Scientist: The target is a DUF2314 domain-containing protein from Gammaproteobacteria.

Target sequence: MSFIKKILGKTSASNDMNIFDGEEFGMKKAIKKAQQGYASFEKEMKVESRRIVPGFTECFLKYAFKVEVSGLDYEHMFISDLYHDGVKMIGTLASEPQYAKNFKEGDEIEIDPKFVSDWLYILNDEVCGGFTFRYMWSKFTTKEKLVYIKFPPFSYLKLTT

Starting minibinder: MSVDEVLAYFLFGLFYFKAGSRSGRSSSSSLSDEELEEYAEVLAGMSPDVRRKFFFLLMQFSAYSRREFRPYAADFLASLRRRRR

This is the structural model for those sequences.
């Protein structure tokens, strides 16, 4: 894998991890929008749970797990296979935690809305929600977007957004 | 090197380049056209399941502030360097 070695060589040449300047405010605004819209998402999940034929092509939730690590309050991981049981939202942890040691990939997670950092679903080939997802997309160059747009869930986005 | 290790080094490299671009360094911190083409080939060569996991990791890392990401990335790389035995 020559590309991996090229990228690793670039990262090895700079071990200074002072990386991500200036964009913290935009991501925080996106998370706030996700939290403000959660009630609408929960309503749509109840509708989806009653469908005989699934309407959602994709459905994901990004969840902030509290951790006790210096310099990090939360570990953000995706929850998939979401459903609403009529009372609460439930899903499956889609990543192996690095810090949140009480959890394992595949665990069933009861969703507390306070810790939701993003949510999205694809209905009729359109992304609904996905506020941090769209923010990340807005920061890609057009050339980068052309790489990702070939694959879901990026294939449901537009190059101009 | 495992598939997870490969994905982790890709993610670290991508966030490293993105940080450089966002801090106003426009030329040397972005992937070249050749590097982007090679990246696209790597993504296309992944199975759908591996590619989905890779995209989840990419999107998870984007949730961190810059100050949060630095120690997270360092610890993640250190865990991979301990070598899977």
């Amino acid at each position: 894998m020559s590309f991996i070695k090229k990228i690793l060589g670039k990262t090895s040449a700079s071990n200074d991890m002072n990386i991500f300047d200036g964009e913290e405010f935009g991501m925080k605004k996106a998370i706030k929008k996700a939290q403000q819209g959660y009630a609408s998402f929960e309503k749509e999940m109840k509708v989806e749970s009653r469908r005989i034929v699934p309407g959602f092509t994709e459905c994901f939730l990004k969840y902030a797990f509290k951790v006790e690590v210096s310099g990090l309050d939360y570990e953000h991981m995706f929850i998939s296979d979401l459903y609403h049981d009529g009372v609460k939202m439930i899903g499956t942890l889609a990543s192996e935690p690095q810090y949140a040691k009480n959890f394992k990939e595949g665990d069933e997670i009861e969703i507390d809305p306070k810790f939701v950092s993003d949510w999205l679903y694809i209905l009729n080939d359109e992304v609904c929600g996905g506020f941090t997802f769209r923010y990340m997309w807005s920061k890609f160059t057009t050339k980068e977007k052309l790489v990702y747009i070939k694959f879901p869930p990026f294939s449901y986005l537009k190059l101009t957004t | 090197m495992s598939v997870d290790e490969v994905l982790a080094y890709f993610l670290f490299g991508l966030f490293y380049f993105k940080a450089g671009s966002r801090s106003g360094r426009s030329s040397s911190s972005s992937l070249s056209d050749e590097e982007l083409e090679e990246y696209a080939e790597v993504l296309a060569g992944m199975s759908p399941d591996v590619r989905r996991k890779f995209f989840f990791l990419l999107m998870q890392f984007s949730a961190y502030s810059r100050r949060e990401f630095r120690p997270y990335a360092a610890d993640f790389l250190a865990s991979l360097r301990r070598r899977r035995r």

Colleague: Every structure and every gain, loss or tie here is computed, not measured.

Scientist: If we swap in V42I/F55I, does the binder hold onto the target any differently?

Colleague: Not really; the prediction is about the same. Binder position 42 makes no steady contact either way. In helix 3, Phe55 lies against the target's Tyr148, Phe151 and Phe154, while the smaller isoleucine keeps only Phe154, at little apparent cost. The starting design remains the running best.

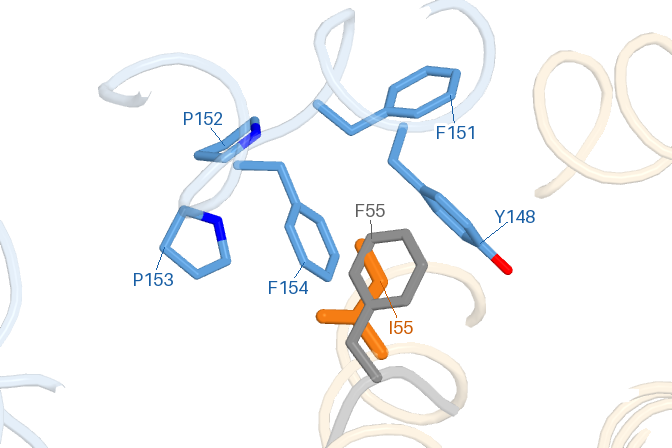
F55I near target Tyr148, Phe151 and Phe154, with the old side chain gray, the new one orange and target residues blue. The close-ups each come from a single predicted structure, whose polar contacts are dashed; some don't hold up in repeat predictions, and the text doesn't count them.

Scientist: Does E34Q/A63L leave binding intact?

Colleague: No, it severely impairs predicted binding. Binder residue 34 loses only a glancing contact with target Lys6. Ala63, in helix 3, sits against target Lys62 and His76, and leucine also reaches Met27, Ile31 and Thr132. A bulky side chain unable to hydrogen-bond may suit this partly polar site poorly. Neither swap stays.

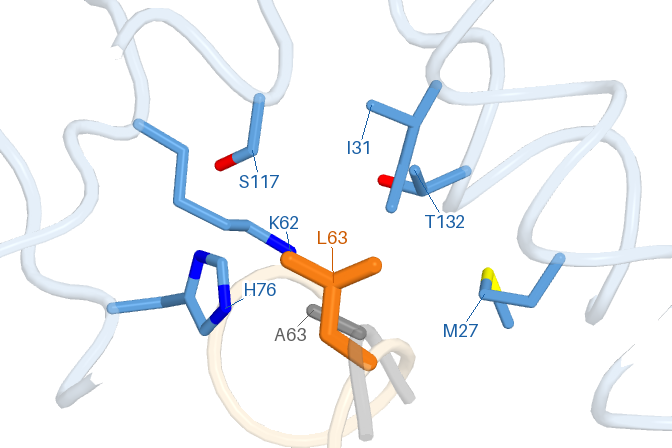
A63L near target Met27, Ile31, Lys62, His76 and Thr132.

Scientist: Evaluate S23T/L36M: better binder, worse binder, or equivalent?

Colleague: Worse, as modelled, so both are dropped. Binder loop position 23 has no steady contact before or after. In helix 2, Met36 trades leucine's contact with target Lys143 for Glu144 and Val147. Farther off, binder Gln60 loses its hydrogen bond to the backbone of target Phe78, which may contribute.

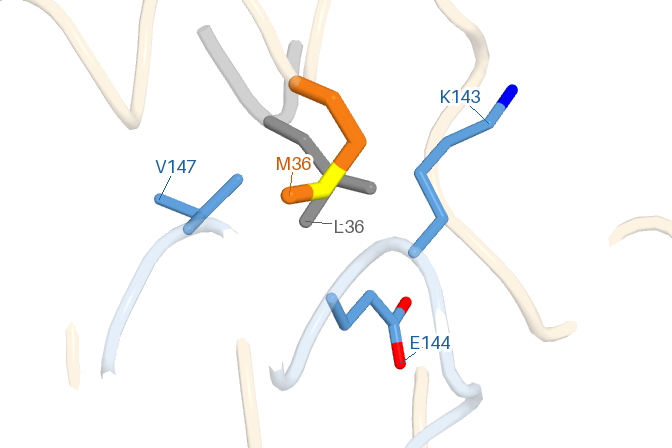
L36M near target Lys143, Glu144 and Val147.

Scientist: What effect does F17R/A63H have on how well the binder recognises the target?

Colleague: Predicted recognition improves, making this the running best. The binder shifts, and in helix 1, Arg17 exchanges phenylalanine's packing on target Ile7 and Lys10 for a salt bridge to Glu144. Binder His63 touches target Ile31 and hydrogen-bonds to Lys62 and His76, which leucine could not do. Either swap could be responsible.

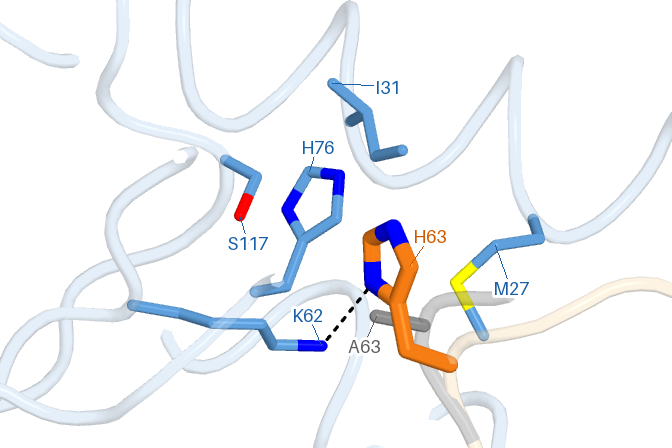
A63H near target Ile31, Lys62 and His76.

Scientist: How does R52H/Q60M look for binding?

Colleague: Poor; predicted binding deteriorates, and the running best stands. In helix 3, His52 rests on target Pro153, giving up arginine's salt bridge to Glu58. Binder Gln60 hydrogen-bonds to target Ser95 and the Phe78 backbone, whereas methionine merely grazes Lys62 and His76. Both swaps remove polar anchors, a plausible cause.

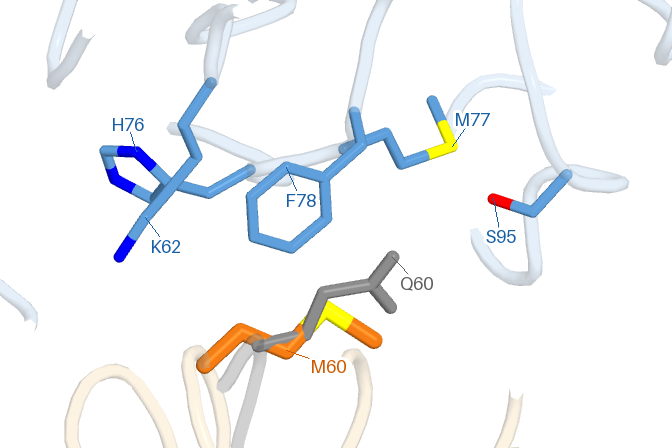
Q60M near target Lys62, His76, Phe78 and Ser95.

Scientist: Does Y64L/Y72L help or hurt?

Colleague: It helps in the prediction, and both swaps join the running best. In the binder's loop, Leu64 loses tyrosine's hydrogen bond to the backbone of target His76 and only brushes target Leu72. In helix 4, the binder's own Leu72 keeps target Tyr99 but releases Gln98. These losses don't explain the gain, though the binder resettles, bringing its Phe10 and Tyr16 against target Ile4 and Thr11.

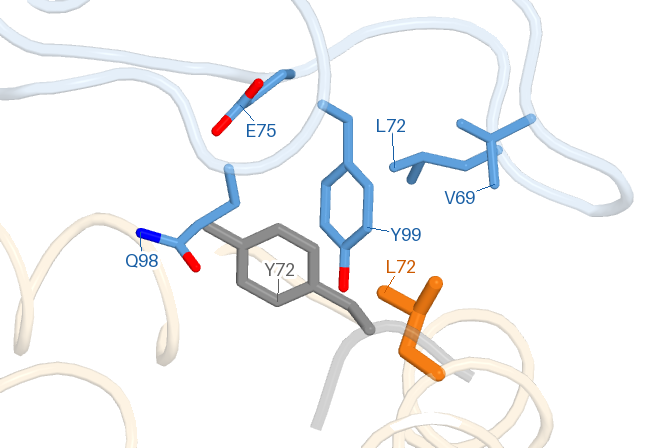
Y72L near target Gln98 and Tyr99.

Scientist: With A44R/F55I, does the binder hold on any differently?

Colleague: Yes, it is predicted to lose much of its hold. Binder Ile55 again keeps only target Phe154, and Arg44, in helix 2, puts a positive charge near target Lys150. Since F55I was tolerated earlier, repulsion is a reasonable suspect, though the surrounding design has changed. We keep neither.

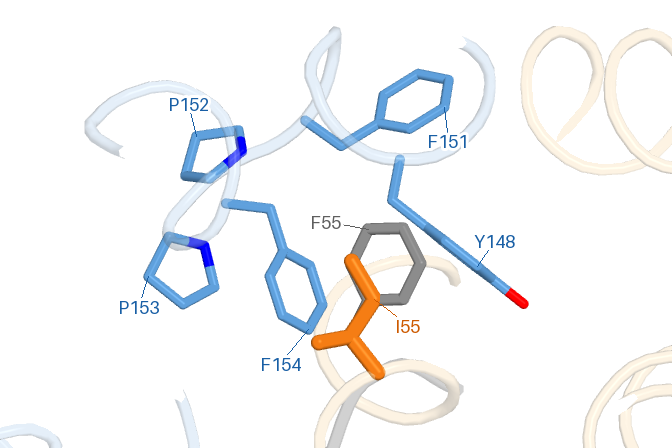
F55I near target Tyr148, Phe151 and Phe154.

Scientist: Does Q60M/S62I leave binding intact?

Colleague: No, the prediction is far worse, and both are discarded. The binder finds no reliable placement, so new contacts can't be read. Methionine cannot reproduce binder Gln60's hydrogen bonds, and branched isoleucine might crowd target Met136, where the small binder Ser62 fits.

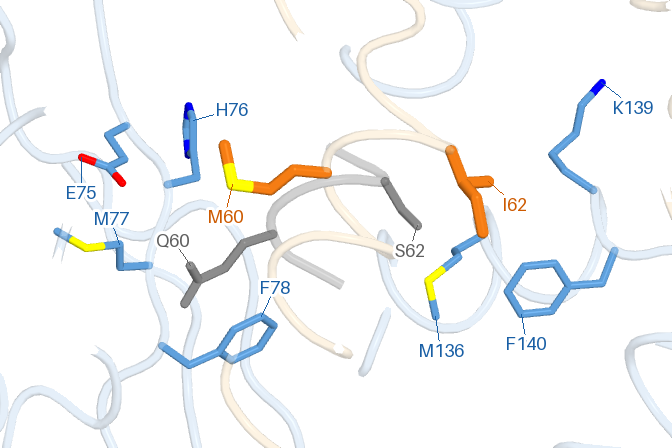
Q60M/S62I laid onto the earlier design's pose, near target Met77, Phe78 and Met136.

Scientist: Is E35D/P71M a better binder, a worse one, or equivalent?

Colleague: A worse one, by prediction, so nothing carries forward. In helix 2, Glu35 touches target Ile7 and pairs with Lys10; the shorter aspartate pairs with Lys6 instead. Binder Met71 adds packing on target Val69, Leu72 and Tyr99 that proline lacked. However, binder Tyr16 and Arg17 lose contacts along the target's first helix, perhaps outweighing that.

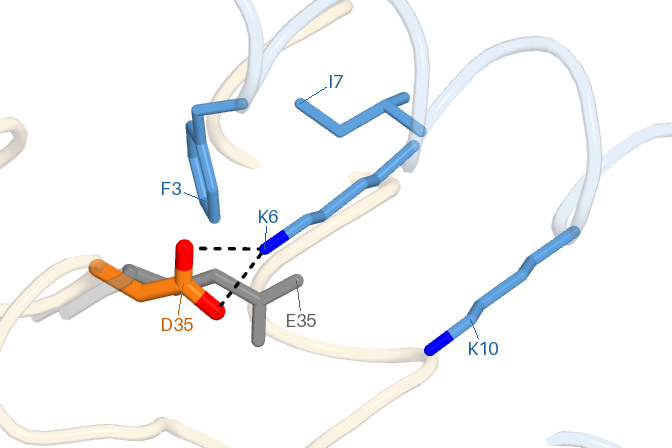
E35D near target Lys6, Ile7 and Lys10.

Scientist: Could you explain the effect of Y16F/F56M on recognition?

Colleague: Modelled recognition suffers, and the running best is unchanged. Without its hydroxyl, binder residue 16 keeps target Thr11 but loses Met17. In helix 3, Met56 keeps target Phe78 and Ala94 but loses Phe60. A flat ring may fill that aromatic patch better than a flexible chain.

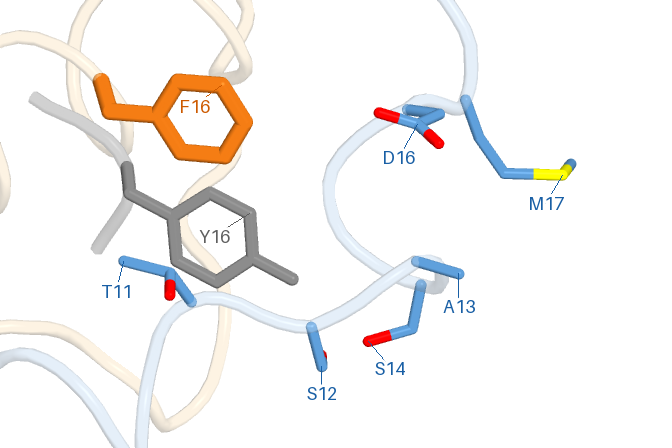
Y16F near target Thr11 and Met17.

Scientist: How does G20S/S65Y look?

Colleague: Very poor; predicted binding falls sharply, so we leave both out. Binder Ser20 loses glycine's faint contact with target Asp16. In the binder's loop, Tyr65 spreads over target Glu23, Glu24 and Met27 but forfeits serine's hydrogen bond to Glu24. The binder shifts, possibly to accommodate the ring, and its Glu35 parts from target Lys10.

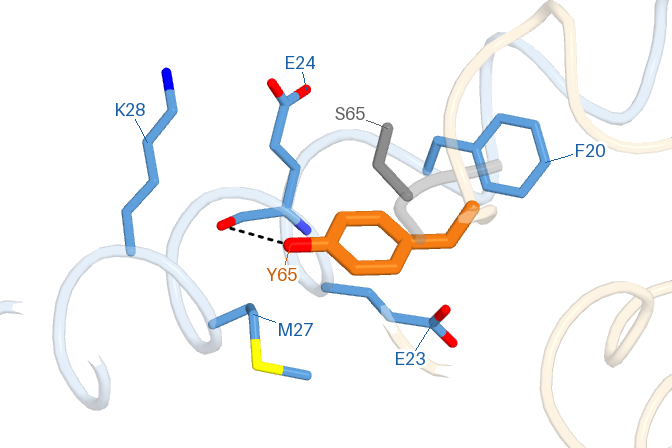
S65Y near target Glu23, Glu24 and Met27.

Scientist: Does R51L/R66W help or hurt?

Colleague: It hurts predicted binding badly, and neither is kept. Binder Leu51 touches target Phe151 as arginine did. In helix 4, Trp66 loses arginine's salt bridge to target Glu23 and finds no steady partner, making it the likelier cause.

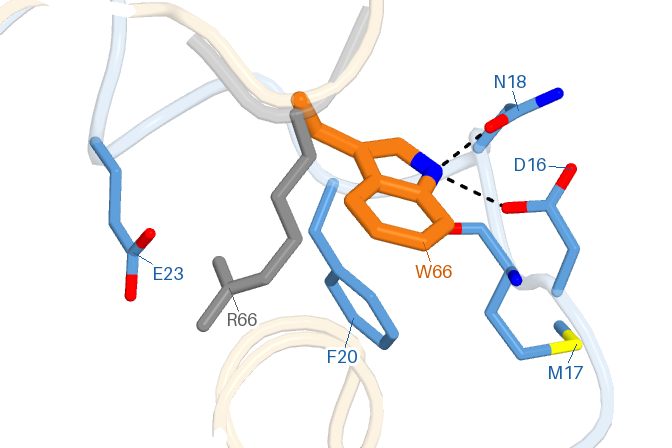
R66W near target Phe20 and Glu23.

Scientist: If we swap in L43F/R66S, does the hold change?

Colleague: Yes, the modelled hold is much weaker, so the running best stays. In helix 2, Phe43 adds target Val147 and Phe154 to leucine's partners, Tyr148 and Phe151. Binder Ser66 only skims target Asp16 and Ile19, with no bridge to Glu23. The lost charge may matter, or the larger ring may displace the binder.

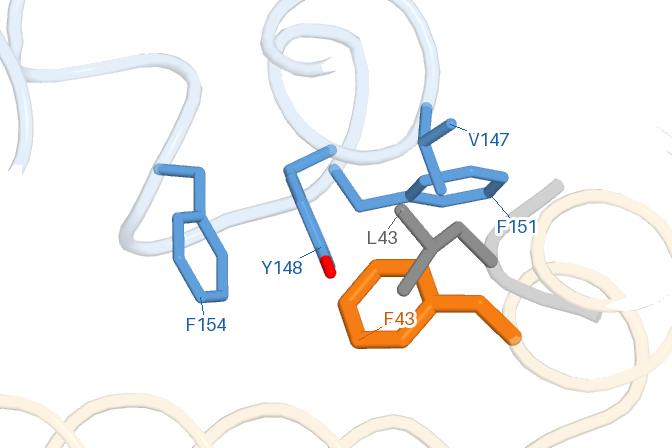
L43F, with the old binder laid onto the new pose, near target Val147, Tyr148, Phe151 and Phe154.

Scientist: Does R17K/S65N leave binding intact?

Colleague: No, it impairs predicted binding, and both are set aside. Binder Asn65 preserves the hydrogen bond to target Glu24. In the running best, binder Arg17 lies along target Ile7, Lys10 and Thr11; lysine moves to Phe140, Glu144 and the Lys139 backbone. Leaving the target's first helix may cost more than the new salt bridge and hydrogen bond repay.

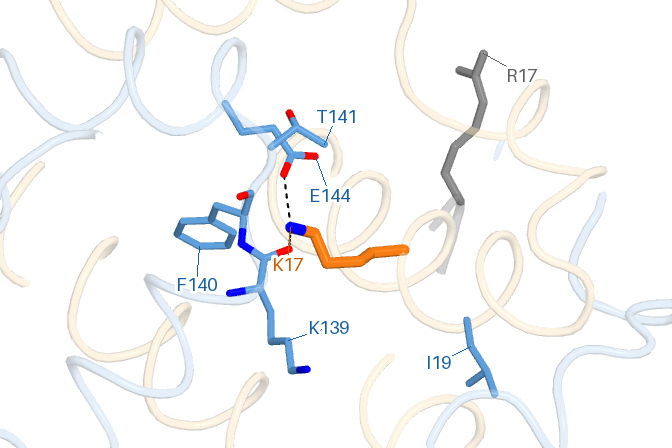
R17K, with the old binder laid onto the new pose, near target Lys139, Phe140 and Glu144.

Scientist: Evaluate R51M/R66M: better, worse, or equivalent?

Colleague: Far worse, as computed, so neither stays. Binder Met51 retains target Phe151, but uncharged Met66 loses Glu23 and has no steady contact. Every Arg66 replacement fares badly, suggesting that its salt bridge matters, although each comes with another swap.

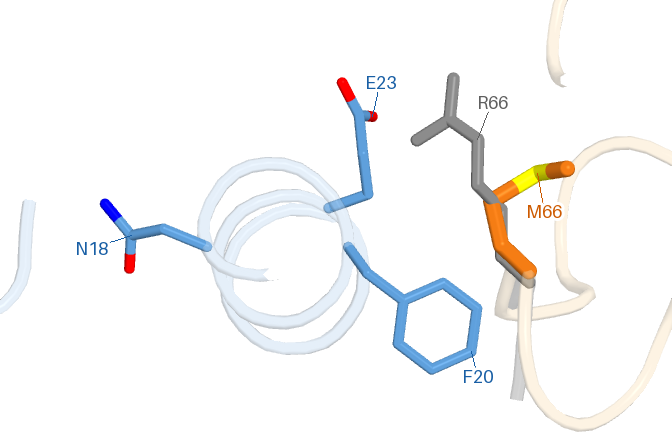
R66M near target Asn18, Phe20 and Glu23.

Scientist: Which design is best overall?

Colleague: The one carrying F17R/A63H/Y64L/Y72L, predicted to bind far better than the start, with a confidently modelled interface.

Final sequence: MSVDEVLAYFLFGLFYRKAGSRSGRSSSSSLSDEELEEYAEVLAGMSPDVRRKFFFLLMQFSHLSRREFRPLAADFLASLRRRRR

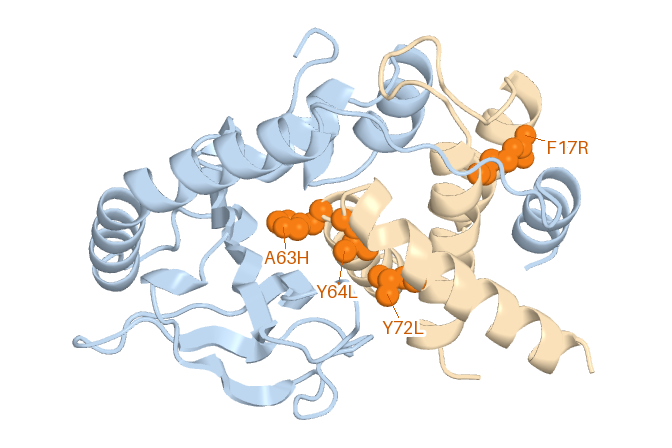
The final complex, with the target pale blue, the binder pale orange and side chains that differ from the start as orange spheres.

Scientist: So what does this target want from a binder?

Colleague: The predictions favor a hydrophobic centre with well-placed polar anchors. Binder Tyr39, Leu43, Phe55 and Leu58 cover the target's patch around Tyr148 and Phe151, while Phe56 and Met59 meet target Phe60 and Phe78. Binder Gln60 hydrogen-bonds to target Phe78 and Ser95, His63 to target Lys62 and His76, and a small polar residue at 65 to target Glu24.

Around that centre, they favor binder Arg66 facing target Glu23, Arg52 facing target Glu58, and Glu35 facing target Lys10, with binder Tyr16 and Arg17 along the target's first helix. Leucines serve at binder positions 64 and 72.

With swaps always paired, individual credit is uncertain. Still, the predictions argue against replacing polar anchors with hydrophobic side chains, putting positive charge near target Lys150, or adding bulk just to gain contacts.